# Substitutions in a nanobody against transcription factor IIE

The target is the HTH TFE/IIEalpha-type domain of general transcription factor IIE subunit 1 from Dictyostelium discoideum.

Target sequence: LDDLVKMVIRAFYPDEYAVIIDGLLREKKRIKDEDLALRLRIQQKYVRKILMDLKGDSMVKSSDVKVEAKGPNERGSTHLLWYIDYKHII

Starting nanobody, numbered sequentially along the chain: QWQLVESGGGLVQAGGSLRLSCTASGFTFDIILQGWYRQTAGNEREWVAFIDNVTRPLYADSVKGRFTISRDNAKNTVYLQMNSLKPEDTAVYYCATVAKDGGKIKLYWGQGTPVTVSS

Predicted starting complex, target first:
Amino acid sequence: LDDLVKMVIRAFYPDEYAVIIDGLLREKKRIKDEDLALRLRIQQKYVRKILMDLKGDSMVKSSDVKVEAKGPNERGSTHLLWYIDYKHII
Amino acid sequence: QWQLVESGGGLVQAGGSLRLSCTASGFTFDIILQGWYRQTAGNEREWVAFIDNVTRPLYADSVKGRFTISRDNAKNTVYLQMNSLKPEDTAVYYCATVAKDGGKIKLYWGQGTPVTVSS
């Protein structure tokens, strides 16, 4: 199945999009855009831009993970975990 | 209005061969990927083989070495040569086309052609 996803992304998207998809395929689990960016050695904002484009095309999905404030001087936050939308691709 | 027309299915003994064809017509977009899925009763469809517009093939592990996909880009036709058929290859075979339609990647498939491999 992963080989078919690689074929699809290369057929319809520029190489930099295929790099992001290849990165997600290596991960076996859902991943934050900041962690994916670190592993690919690409700036987070570029990785996020590409992930948002791919989400708009239904190639990837995100799920929200809320991180509670750890102390009085920290705010809670919401983090997005990214993964391949296999159901849509197939 | 698009069409995907499959042919070539039927009944064959194990060890035999069949050749499936599928012609795509009526698409207003470039057809980049063509291929085949199959479905057995009570199961989800599974991909079998795909081929891109520069004729690079991709095969599922279960059919490698037995099936060969090819395409005629001038006719928008894809072929699946199925050799050394086994009873577990029994399924409805669906021609599939992947295209970009309205900014979205969409999978299109036909009505299917049944293949039965008897032991």

Every structure and outcome here is a computed prediction, not a laboratory measurement.

## Step 1: K to R at position 100

The result is about as good a predicted binder as the starting design, which remains the template for further substitutions. In CDR3, K100 lies against target F12. Arginine keeps that contact and adds a hydrogen bond to the F12 backbone, without evident benefit.

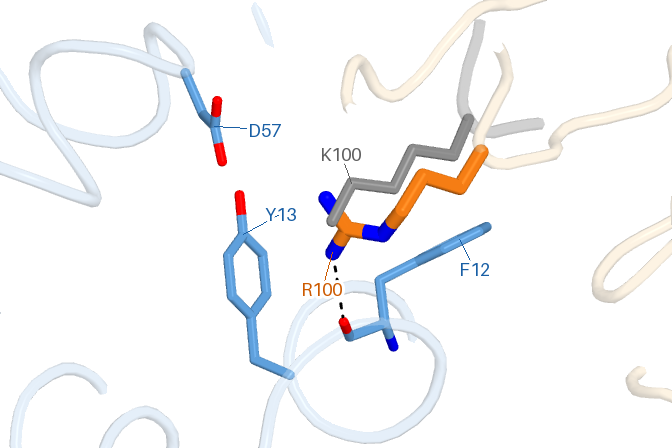
K to R at position 100, with the old side chain gray, the new one orange, and target F12, Y13 and D57 blue. These views use one predicted model apiece and draw its polar contacts as dashes; the text counts only contacts that most of the models share.

## Step 2: F to M at position 50, I to W at 51, L to Y at 58, I to Y at 105

This is a far poorer predicted binder and is discarded. In the template, F50 and L58 of CDR2 cover target L4 and M7, I51 grazes M7, and I105 of CDR3 meets target F12, Y13 and M59. Three larger rings may crowd this hydrophobic surface, but the variant cannot be placed reliably, so the cause is uncertain.

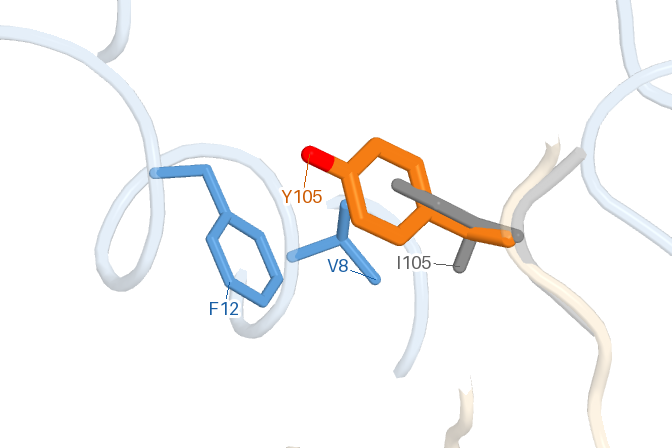
I to Y at position 105 near target V8 and F12, with the old binder overlaid on the new pose.

## Step 3: I to P at position 32, L to V at 58, A to L at 99, K to R at 100

Predicted binding hardly changes, and the template stays. In CDR1, P32 keeps target F12 but loses A11, while the shorter V58 loses target L4. L99 remains peripheral. R100 bonds to the target's F12 backbone and forms a salt bridge with its D57, perhaps offsetting the losses.

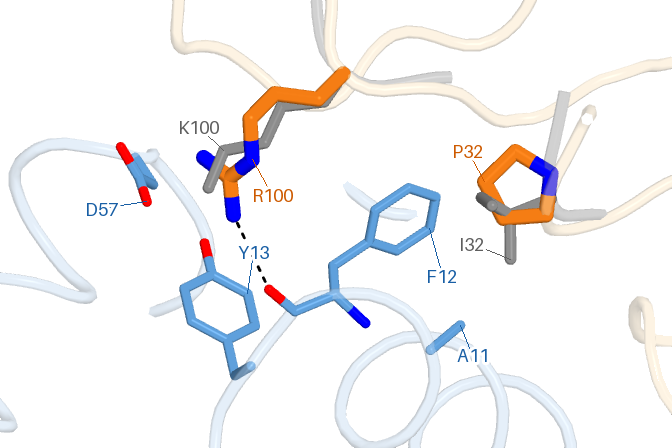
K to R at position 100 and I to P at 32, with target A11, F12, Y13 and D57.

## Step 4: I to G at position 32, L to I at 33, P to T at 57, K to R at 106

The variant is a comparable predicted binder and is not kept. G32 gives up most of isoleucine's contact with target A11 and F12. Beside it, I33 retains target M7, V8 and A11 but loses F12. T57 and R106 hardly engage. The bulk at position 32 seems dispensable.

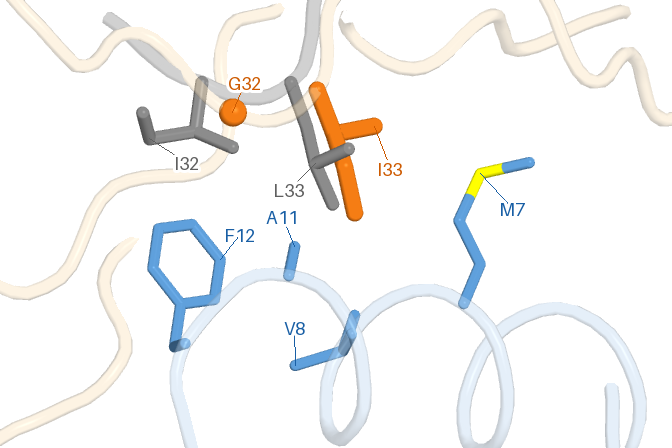
L to I at position 33 and I to G at 32, with target M7, V8, A11 and F12.

## Step 5: T to G at position 55, L to A at 58, A to F at 99, K to R at 100

Together these make a better predicted binder, which becomes the template. In CDR2, G55 stays clear of the target, and the small A58 keeps target M7 while releasing D3 and L4. Binder K64 gains a salt bridge to that D3. F99 only brushes target F12, and R100 again bonds to its backbone. Arginine alone makes little difference in step 1, so the gain probably needs something else in this set.

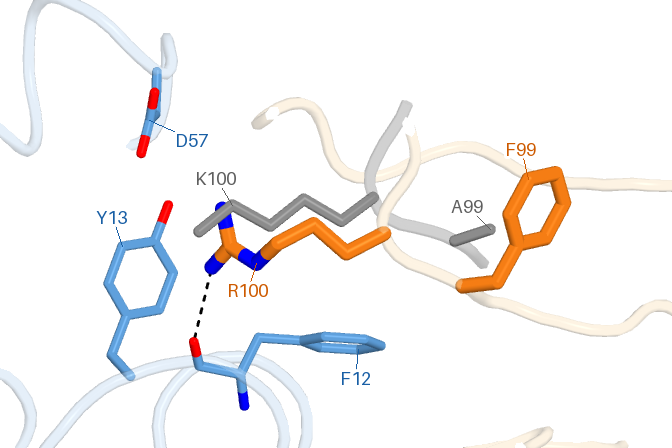
K to R at position 100 and A to F at 99, with target F12, Y13 and D57.

## Step 6: F to L at position 50, V to W at 98, F to I at 99, I to E at 105

A much poorer predicted binder results, and the set is dropped. The template's F50 contacts target L4 and M7, V98 contacts target F12 and I90, and I105 contacts target F12 and Y13. Tryptophan may be too large here, and burying glutamate's charge would be costly. Without a trustworthy pose, both explanations are conjecture.

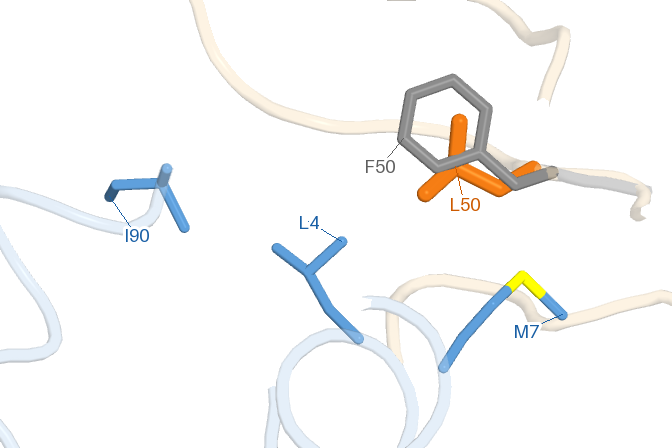
F to L at position 50, with target L4, M7 and I90.

## Step 7: R to Y at position 56, R to I at 100, G to H at 103, L to F at 107

The template stays, as this is a poorer predicted binder. I100 touches target F12 and Y13, but its side chain cannot donate arginine's hydrogen bond. Binder V98 and I105 also lose F12. F107 adds target I89 to its I90 contact, apparently too little to compensate, while Y56 and H103 stay marginal.

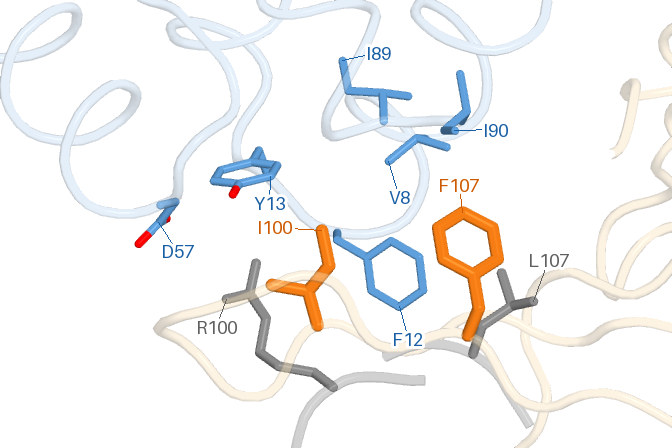
R to I at position 100 and L to F at 107, with target F12, Y13, I89 and I90.

## Step 8: V to I at position 98

This single substitution gives a better predicted binder and is carried forward. The CDR3 side chain trades target F12 and I90 for the helical L4 and V8, suggesting that one extra carbon improves the hydrophobic fit. Its neighbors may help too: R100 gains target Y13, and K104 regains a hydrogen bond to the backbone of target G56.

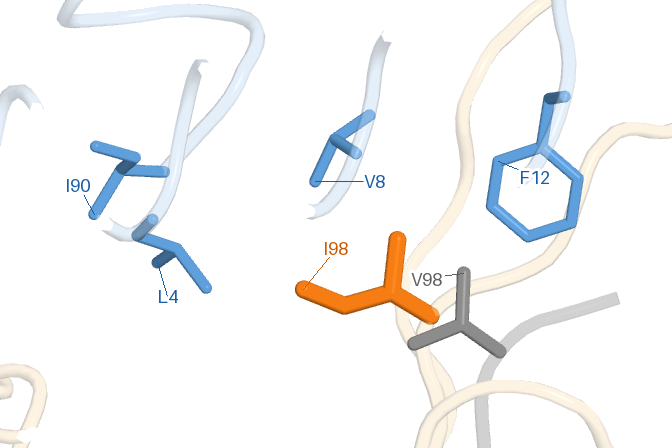
V to I at position 98, with target L4, V8, F12 and I90.

## Step 9: P to I at position 57

The predicted binder is neither better nor poorer, so proline stays. Either CDR2 side chain merely skims target M7, which probably leaves isoleucine little surface to bury.

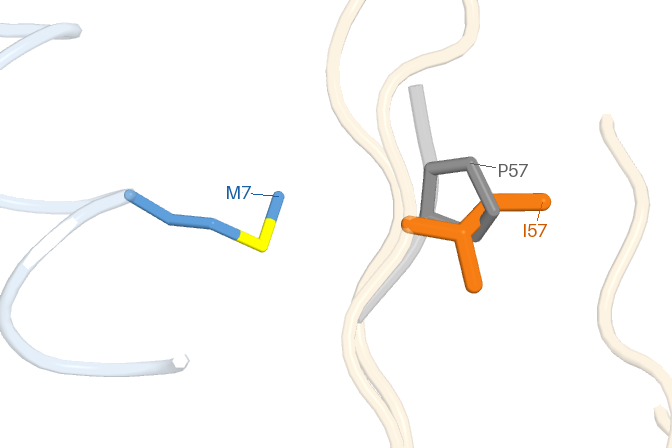
P to I at position 57, beside target M7.

## Step 10: L to I at position 33, R to Y at 56, F to A at 99, K to L at 104

These yield a poorer predicted binder and are set aside. K104 in CDR3 lies along target D57 and hydrogen-bonds to S58 and the G56 backbone, whereas nonpolar leucine makes neither bond. That loss is a plausible cause, though not isolated. I33 keeps leucine's contacts, A99 stays peripheral, and Y56 removes a positive charge near target R10.

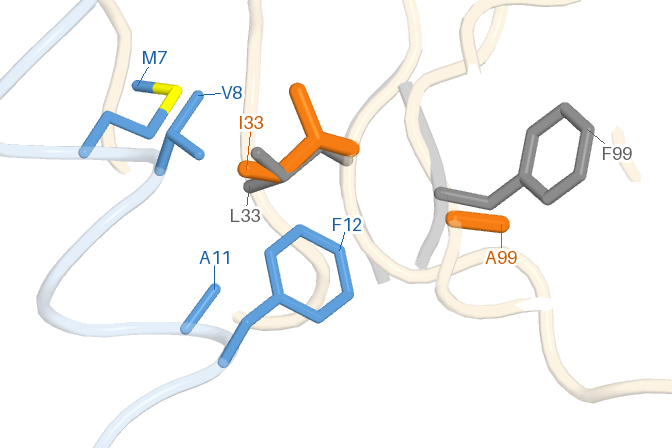
L to I at position 33 and F to A at 99, with target M7, V8, A11 and F12.

## Step 11: I to P at position 32, L to I at 33, P to T at 57, R to K at 100

Predicted binding holds level, and the template is unchanged. P32, I33 and T57 preserve their predecessors' contacts. K100 loses the backbone bond but still lies against target F12 and Y13 and pairs with D57, so a long, positive side chain may be enough.

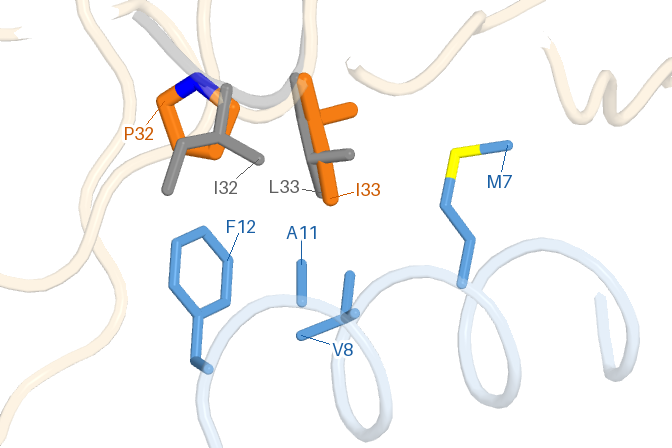
L to I at position 33 and I to P at 32, with target M7, V8, A11 and F12.

## Step 12: G to E at position 103

This gives a similar predicted binder and is not adopted. Glycine in CDR3 scarcely reaches target D57, and glutamate brings a like charge close to it. Surrounding water may soften the repulsion.

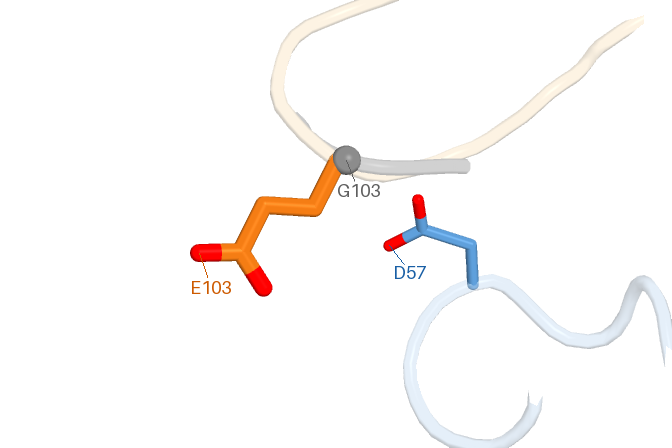
G to E at position 103, beside target D57.

## Step 13: G to K at position 103

Again predicted binding is essentially unchanged, and glycine stays. K103 rests against target D57, while binder K104 loses that contact and its bond to target G56. With both charges tolerated, charge at position 103 seems unimportant.

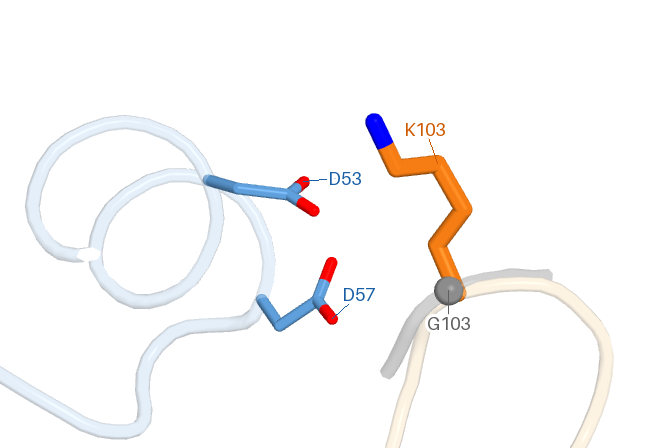
G to K at position 103, with target D53 and D57.

## Step 14: L to I at position 33, N to T at 53, P to I at 57, L to Q at 107

The combination is a better predicted binder and becomes the template. L107 in CDR3 has no stable partner, but glutamine's polar amide suits exposed backbone, and Q107 hydrogen-bonds to that of target I89. Contacts at the other three positions stay the same. Elsewhere, binder R56 settles against target R10, and A58 exchanges target M7 for L4.

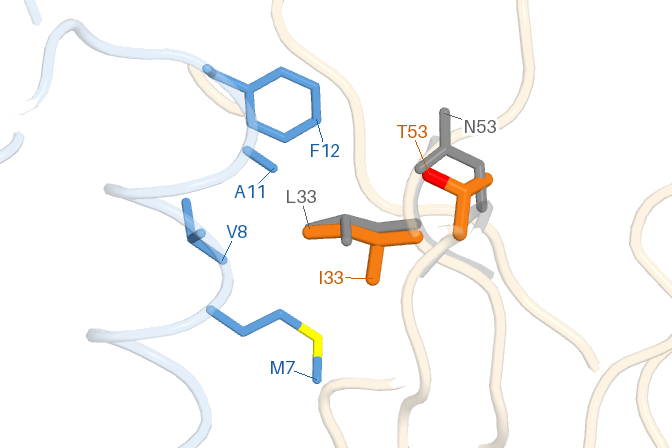
L to I at position 33 and N to T at 53, with target M7, V8, A11 and F12.

## Step 15: D to L at position 52

Leucine makes a far poorer predicted binder, so aspartate stays. D52 in CDR2 touches target M7, and L52 reaches A11 as well. However, binder I32, F50 and R56 lose target F12, M7 and R10, respectively. Aspartate may help organize the loop, or leucine may push its neighbors out of place.

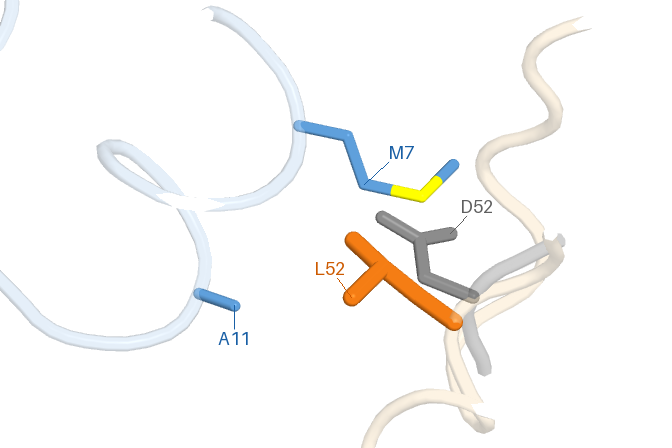
D to L at position 52, with target M7 and A11.

## Step 16: Q to L at position 107

The reversal is a poorer predicted binder and is dropped. Leucine loses the backbone bond to target I89 and finds no lasting replacement. This isolates Q107 as a contributor to the gain in step 14, probably through that bond.

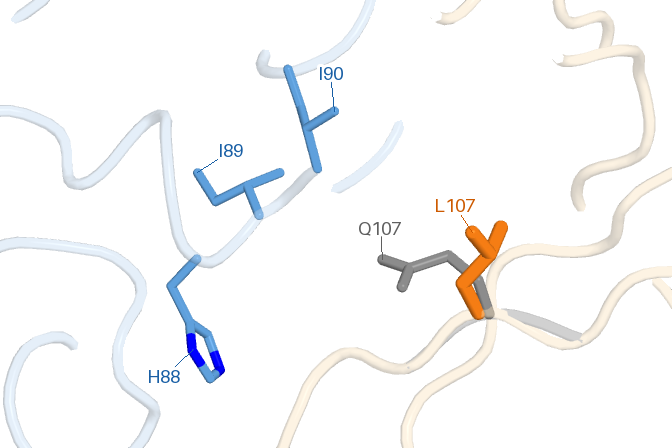
Q to L at position 107, with target H88, I89 and I90.

## Step 17: A to V at position 58, F to L at 99, K to V at 104, K to R at 106

This set gives a poorer predicted binder, leaving the template in place. V58 adds target M7, but binder F50 and D52 lose it. V104 forfeits lysine's contacts with target G56, D57, S58 and H88, while L99 and R106 hardly engage. As in step 10, losing K104 is a likely but unproven cause.

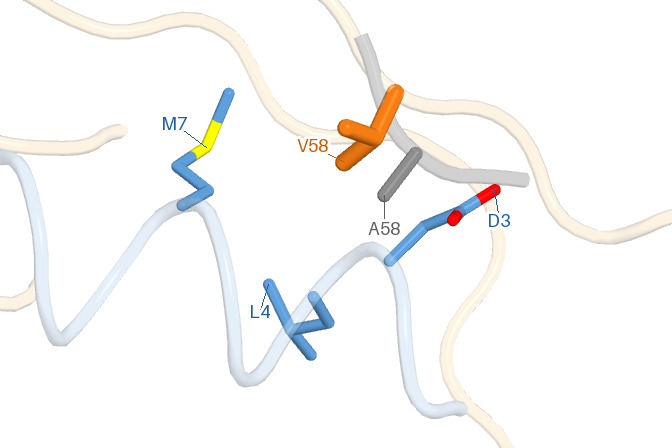
A to V at position 58, with target D3, L4 and M7.

## The resulting design

The best design comes from step 14 and carries the substitutions of steps 5, 8 and 14. It is a far better predicted binder than the start, with moderate confidence in its modelled interface.

Final sequence: QWQLVESGGGLVQAGGSLRLSCTASGFTFDIIIQGWYRQTAGNEREWVAFIDTVGRIAYADSVKGRFTISRDNAKNTVYLQMNSLKPEDTAVYYCATIFRDGGKIKQYWGQGTPVTVSS

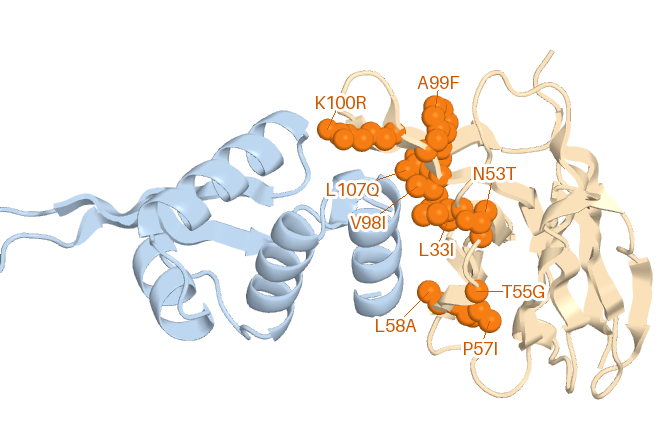
The final complex, with the target pale blue, the binder pale orange, and side chains that differ from the start as orange spheres.

## What the predictions favor

The predictions favor hydrophobic cover over target L4, M7, V8, A11 and F12, supplied by binder I33, W47, F50 and I105. Isoleucine is preferred to valine at position 98, although its new contacts do not persist in the final model.

Around that patch, they favor long side chains with polar tips: a positive one at binder position 100 for target F12, Y13 and D57, Q107 for the backbone of target I89, and probably K104 for target G56 and S58. Binder positions 32, 57 and 103 appear tolerant.

The clearest things to avoid are leucines at binder positions 52 and 107. Evidence from combined substitutions also argues against nonpolar residues at 100 or 104, and against pushing larger rings or a negative charge into the hydrophobic patch.